Designing a nanobody against the phosphocarrier protein HPr

The target is HPr from Bacteroidota, a small protein of a family known for relaying phosphoryl groups in bacteria. The site lies on its beta sheet, taking in the N-terminal strand and neighbouring loops. The binder is a 126-residue nanobody, numbered sequentially rather than by an antibody scheme. All structures and binding outcomes here are computed, not measured.

Target sequence: MISKDYVIYSAAGIHARPATALIKLAKTYQSVISLKKGDKTVRLNSMLNILAMATQAGDTLTVLVEGPDETEAAAAIDTFFTEQLKNL

Starting nanobody: QVQLQESGGGLVQAGGSLRLSCAASGNTSDIFAIGWYRQAPGKERELVASILNDGGAAYADSVKGRFTISRDNAKNTVYLQMNSLKPEDTAVYYCAARPLRVVTSTSRTRKAEAYWGQGTQVTVSS

Backbone model:
């Protein structure tokens, strides 16, 4: 299992467009991927789960990756948060 | 702080079934994931299946559709139901429990430490 923290800078947090892209990316891997904020943990497998996190600018979001391809999945998620989310 | 006890291994004919159990005891409140790994002679240890505390499961491609991981929270026990067993499934099977407390790298990326069981032998004869 791999864990990584991200600070959300977007004023809108994670809204529908980046959430859709993130779910699509996660589906290409065998690993199960979760998002954690505070005590709340949800699976990264539906729009409802991501929107239920209610992320806002300044929030720290933890991504948890567990599975046979967790290293590859974690690297792809890292690129999404560090490169792609800034443009979305 | 966490002890893991595997059981249910043994000798079985090809096409047969076994159910492995992994009983966790001790300080189990922080355990996020429990996985089954296997190591065949001369091979590296590989993840077979893993289950999260919410019931989400991941499987290696080589076992999808044949193996099912499940969890009994009341017993702190994780099961691996292994159906349609093949000689290639012959290995020592280990359970590992991963807490949310992870070993910190020099970045915010962290790998979880694991508690390991001692292993149970599974032998599938042709």

At the start, the binder's CDR3 runs along target residues M1 to D5, with backbone hydrogen bonds from R110 to target S3 and from A112 to target M1. CDR1 and CDR2 cover target V32, T41, R43, L64 and E66, while the framework reaches target Q30, G67 and P68. Each trial makes substitutions in the incumbent, the best design so far, and is compared with it.

1. A33Q+A57W+R98Y sharply decreases predicted affinity, and no reliable pose emerges. In the incumbent, binder A33 lies against target E66, A57 grazes target V32, and R98 rests on target M1. Replacing two alanines with larger residues may crowd the sheet, though the loss of arginine could also contribute.

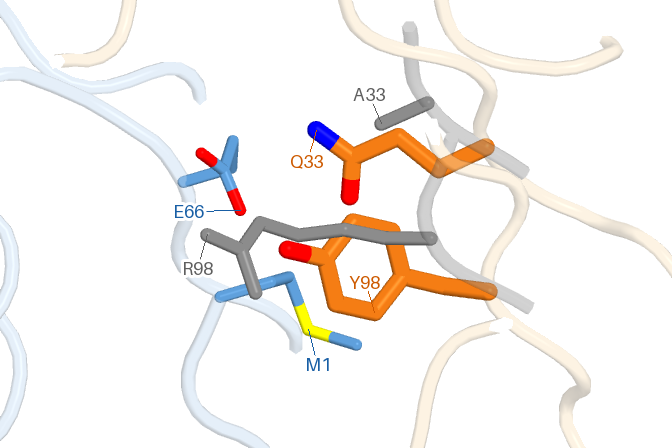
R98Y and A33Q near target M1 and E66, with old side chains in gray, new ones in orange and target residues in blue. These views use one predicted model apiece and draw its polar contacts as dashes; only those that persist from model to model count as bonds in the text.

2. V103S+K111R gives a better predicted binder and becomes the incumbent. In CDR3, K111 only skimmed target M1 and I2, whereas R111 packs against I2, forms a salt bridge with E70 and hydrogen-bonds to T71. Arginine's longer reach and branched donor group plausibly outweigh the lost hydrogen bond between binder T109 and target K4. S103 adds only a faint contact with target D5.

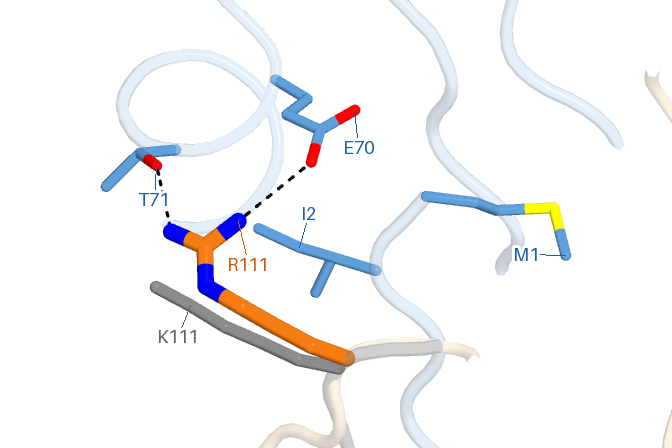
K111R with target M1, I2, E70 and T71.

3. With L52Y+S105D, the nanobody is far less likely to bind, by the model, and has no dependable pose. CDR2's L52 sat against target V32 and E66, where a tyrosine ring may be too bulky. S105 had no steady contact, but aspartate there brings negative charge into a loop near target D5.

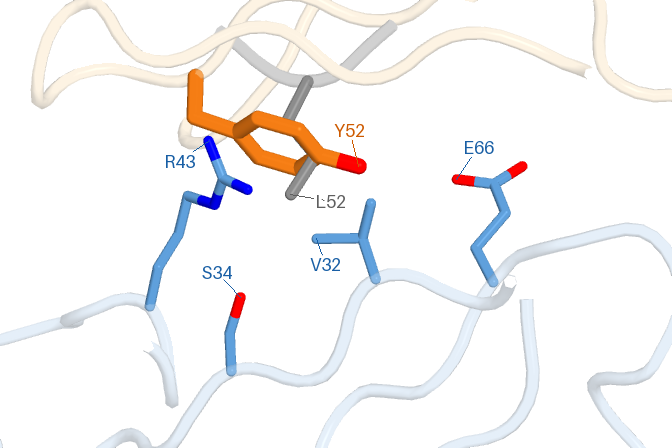
L52Y with target V32, S34, R43 and E66.

4. D54W+S105R+R111T is predicted to be very harmful, leaving the binding mode unresolved. Two of the incumbent's salt bridges lose their binder partner at once: D54 to target R43, and R111 to target E70. Neither tryptophan nor threonine can replace those charges, a likelier explanation than the change at S105, which made no lasting contact.

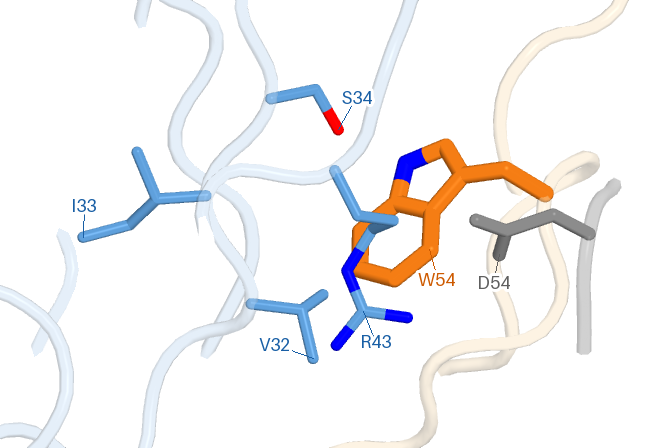
D54W, overlaid on the incumbent's pose, with target V32, S34 and R43.

5. F32V+S103Y makes a much poorer predicted binder, which the model cannot place with confidence. The ring of F32 in CDR1 spanned target M1, T41 and L64, and valine is probably too short to cover that patch. Tyrosine also adds bulk where binder S103 brushed target D5, so the cause remains uncertain.

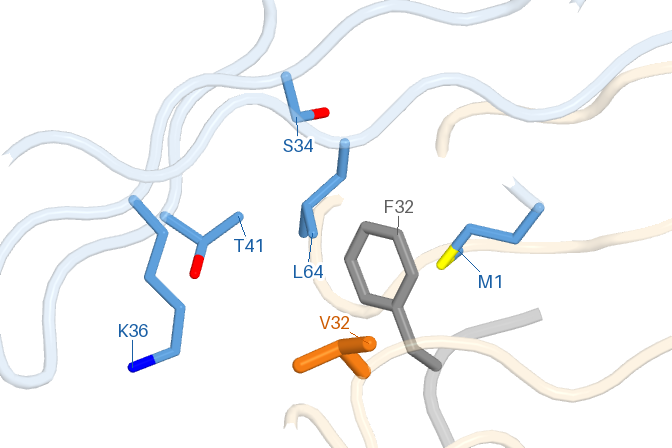
F32V with target M1, T41 and L64.

6. Predicted affinity decreases steeply with R98L+S107D+R111L, and the pose is no longer well defined. Leucine might imitate the packing of R98 on target M1 or R111 on target I2, but cannot supply R111's polar bonds to E70 and T71. S107 lay only loosely against target K4. Together the substitutions make CDR3 considerably less positive beside an acidic surface.

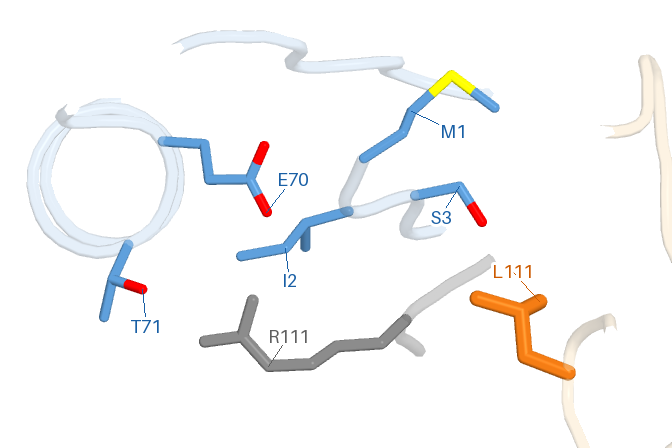
R111L, overlaid on the incumbent's pose, with target I2, E70 and T71.

7. D54Y+T106R leaves the design much less likely to bind, by the model, with no convincing pose. Binder T106 had no stable contact to lose, while D54 paired with target R43. This second aromatic replacement suggests that the carboxylate matters, although neither was tested alone.

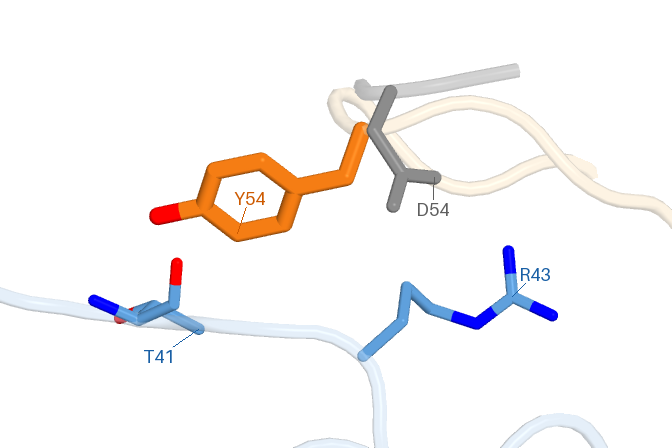
D54Y, overlaid on the incumbent's pose, with target T41 and R43.

8. A58W+L100E is predicted to be strongly harmful, and the complex loses its defined arrangement. CDR2's A58 lightly touched target Q30 to V32 and E66 to P68, surroundings that probably leave little room for tryptophan. In CDR3, L100 packed against target K36 and L64. Glutamate could in principle pair with the lysine, but would suit the leucine poorly.

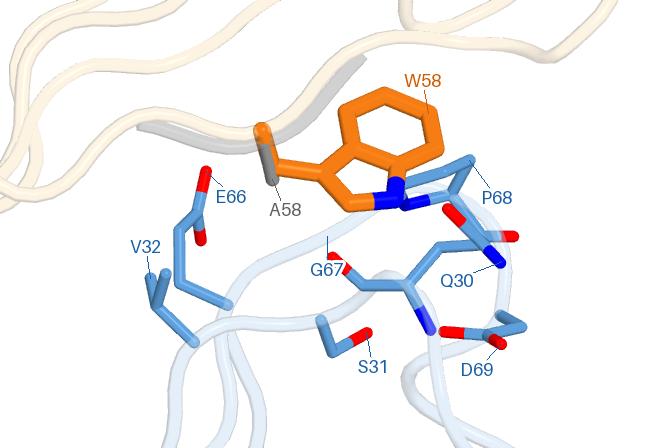
A58W, overlaid on the incumbent's pose, with target Q30 to V32 and E66 to P68.

9. L52V+Y59G+R108D is predicted to be harmless, but brings no clear gain, so the incumbent stays. V52 keeps leucine's packing on target V32 and E66. Binder position 59 gives up a glancing contact with target Q30 but still skims P68, and position 108 remains loosely beside target K4 despite the charge reversal. These two positions appear to contribute little here.

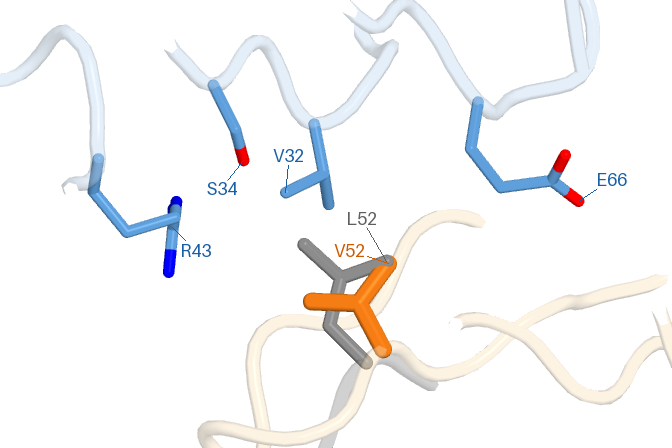
L52V with target V32, S34, R43 and E66.

10. R101I+T109L increases predicted affinity, and both substitutions are carried forward. T109 only brushed the target's first strand, while L109 packs against target I2, K4 and A74, a largely nonpolar spot between strand and helix. Nearby, binder S105 gains a backbone hydrogen bond with target D5, and T106 settles against the same residue. Position 101 has no steady contact before or after, although it could influence the loop's shape.

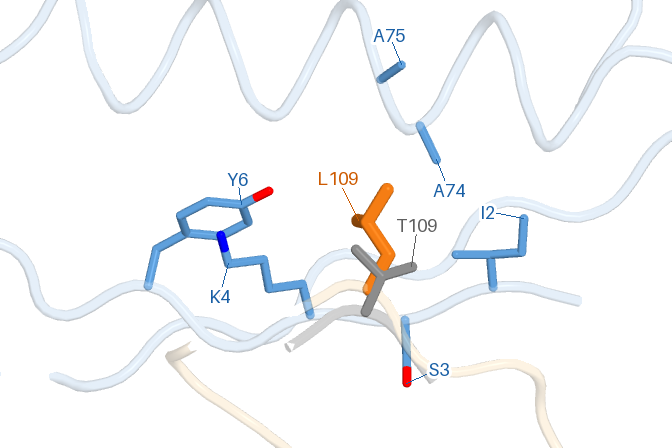
T109L with target I2, K4 and A74.

11. V102A+R111E yields a far poorer predicted binder without a trustworthy pose. V102 made only marginal contact with target M1, S3 and L64. R111, however, packed on target I2 and paired with E70, so glutamate would turn an attraction into a repulsion. That is the more plausible cause.

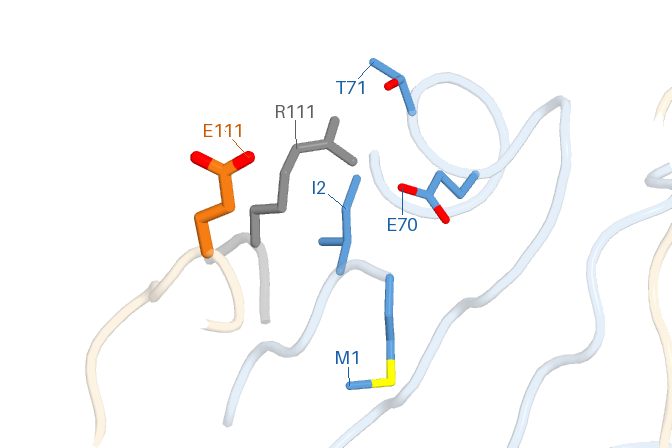
R111E with target I2, E70 and T71.

12. For T104L+L109V, predicted affinity decreases greatly, though a pose persists. The shorter V109 keeps target K4 but no longer packs on I2 or A74, and L104 loses threonine's contact with target D5. Binder S105 and T106 also give up their hold on D5. Much of what trial 10 gained is undone, suggesting that position 109 needs reach as well as hydrophobicity.

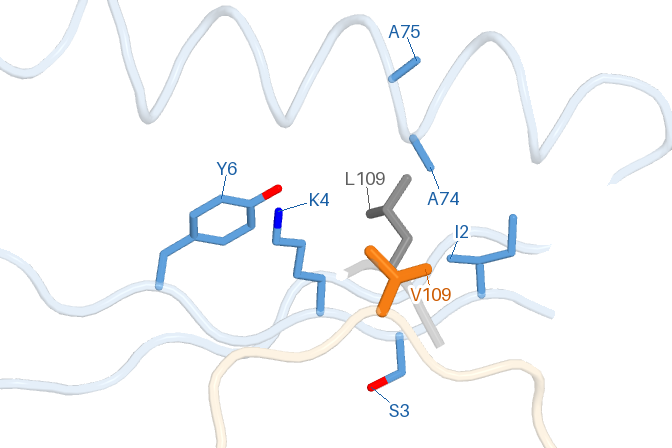
L109V with target I2, K4 and A74.

13. After R98G+R110Q, the nanobody is far less likely to bind, by the model, and its placement is uncertain. Glycine removes the side chain that lay on target M1 and may loosen the base of CDR3. Binder R110 bonded to target S3 through its backbone, which glutamine could also do, so that contact does not explain the result, though the lost positive charge might.

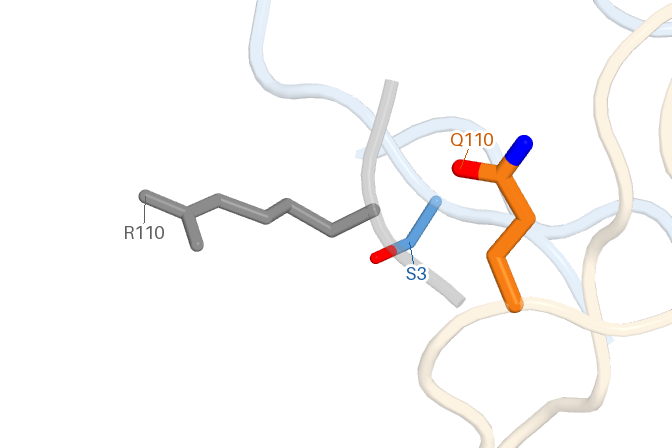
R110Q, overlaid on the incumbent's pose, with target S3.

14. L52I+V102A+A112I is predicted to be helpful and becomes the incumbent. I112 keeps alanine's backbone bond and packing with target M1 and extends the packing to S3. I52 retains target V32 and E66, while A102 makes no steady contact. The added surface at 112 is a reasonable, though unisolated, source of the gain. Tolerance of V102A here also points further toward R111E as the problem in trial 11.

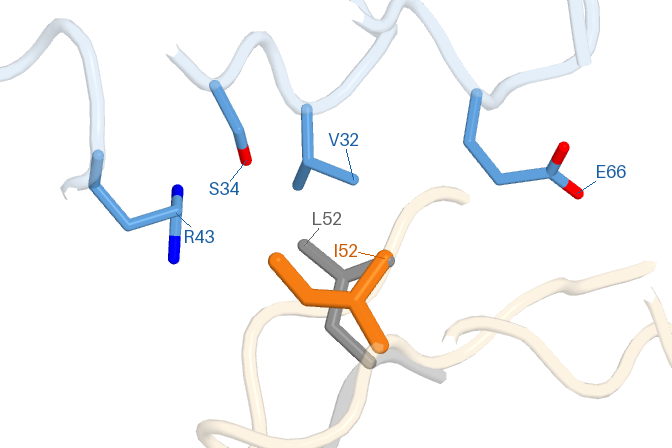
L52I with target V32, S34, R43 and E66.

15. S103L+T104V+T106N is a poorer predicted binder. In the incumbent, S103 and T104 both hydrogen-bond to target D5, and T106 packs against it. All three replacements make only passing contact with D5, with N106 also grazing target K4. Valine has roughly threonine's shape but lacks its hydroxyl, consistent with this aspartate favoring small hydrogen-bond donors.

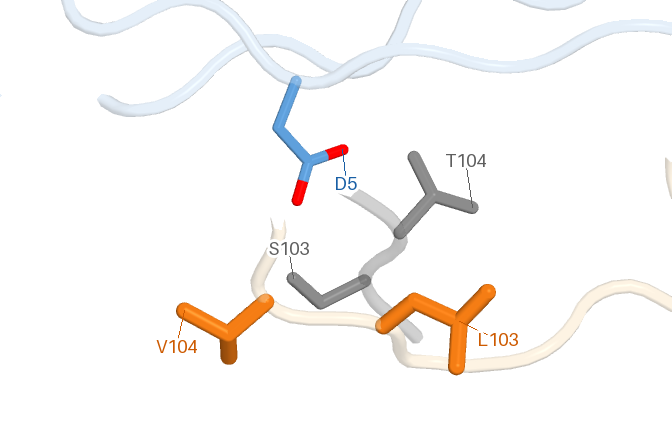
T104V and S103L beside target D5, with the incumbent overlaid on the variant's pose.

16. R98Y+S105A+S107K decreases predicted affinity by a wide margin, and no settled pose is found. Binder S105 held target D5 through its backbone, which alanine could preserve, and S107 only skimmed target K4, which might repel a lysine. R98 lay on target M1. Every variant replacing R98 has lost its pose, which implicates the arginine, but always alongside other substitutions.

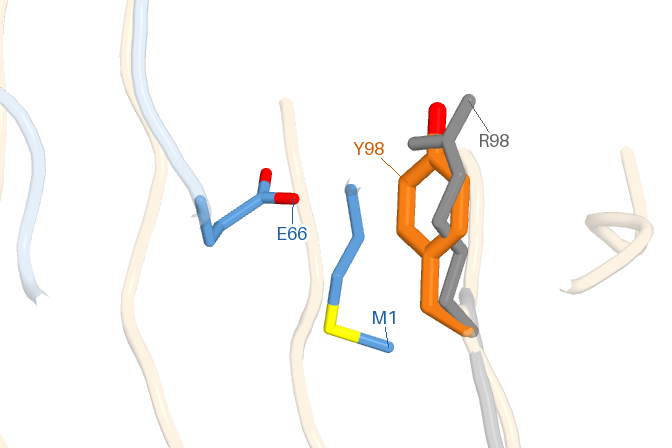
R98Y, overlaid on the incumbent's pose, with target M1 and E66.

17. S107T+R108P+I112L is predicted to be markedly harmful. Binder positions 107 and 108 keep their faint contacts with the target's first strand, and L112 retains target M1 but loses the packing on S3. So small a change in contacts hardly explains the outcome, although proline may strain the loop.

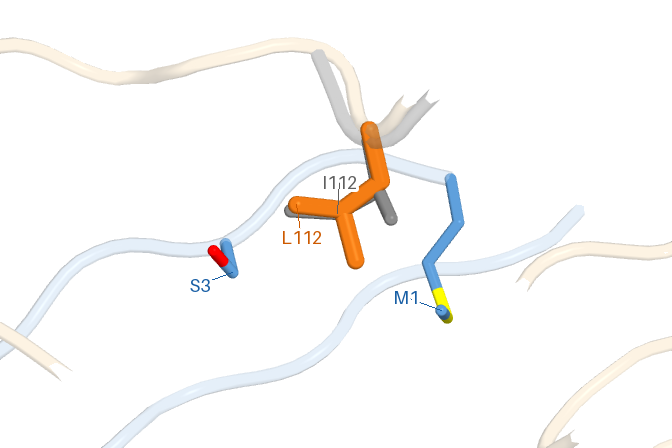
I112L with target M1 and S3.

18. S50D+I52V produces a much poorer predicted binder that the model cannot position reliably. CDR2's S50 hydrogen-bonded to target E66, and aspartate would set one carboxylate against another. Binder I52 packed on target V32 and E66, but valine kept those contacts in trial 9, making S50D the stronger suspect.

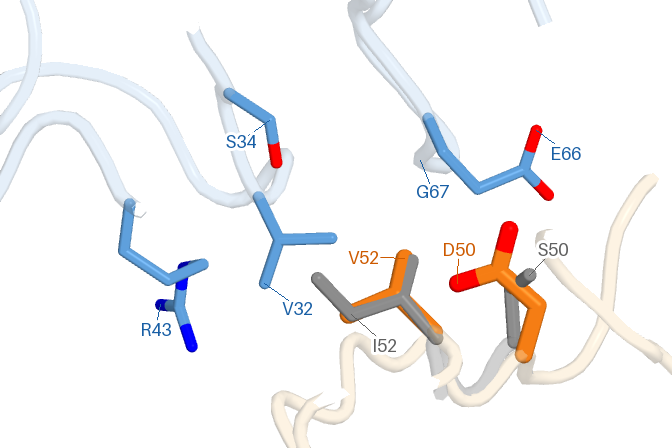
I52V and S50D, overlaid on the incumbent's pose, with target V32, R43 and E66.

The best design is the one from trial 14, carrying L52I+R101I+V102A+V103S+T109L+K111R+A112I. It is a far better predicted binder than the starting nanobody, and its interface is modelled with confidence.

Final nanobody: QVQLQESGGGLVQAGGSLRLSCAASGNTSDIFAIGWYRQAPGKERELVASIINDGGAAYADSVKGRFTISRDNAKNTVYLQMNSLKPEDTAVYYCAARPLIASTSTSRLRRIEAYWGQGTQVTVSS

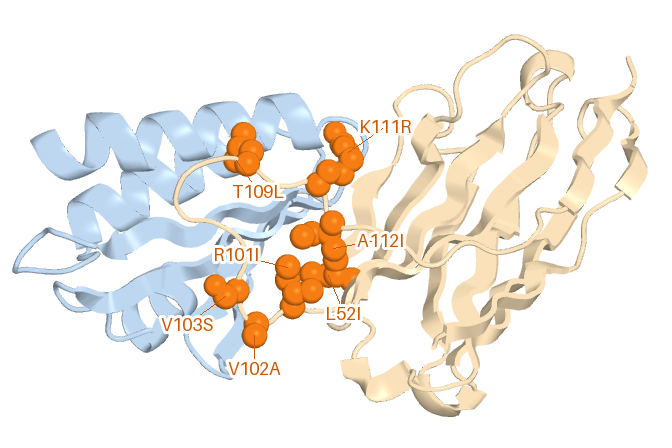
The final complex, with the target in pale blue, the binder in pale orange and side chains that differ from the start as orange spheres.

Against this target, the predictions favor a CDR3 that follows the N-terminal strand, with backbone bonds from binder positions 105, 110 and 112 to target D5, S3 and M1. Its preferred side chains are small hydroxyl-bearing residues at 103 and 104 for target D5, leucine at 109 for I2, K4 and A74, arginine at 111 for E70 and T71, and isoleucine at 112 for M1 and S3.

Across the sheet, they favor keeping binder F32 on target M1, T41 and L64, S50 on E66, an aliphatic residue at 52 on V32, D54 opposite R43, R98 on M1 and L100 on K36. They disfavor bulk at binder positions 33, 52, 57 and 58, shorter side chains at 32 and 109, and acidic residues facing target E66 or E70. Because every trial combines substitutions, these preferences for individual positions remain inferences.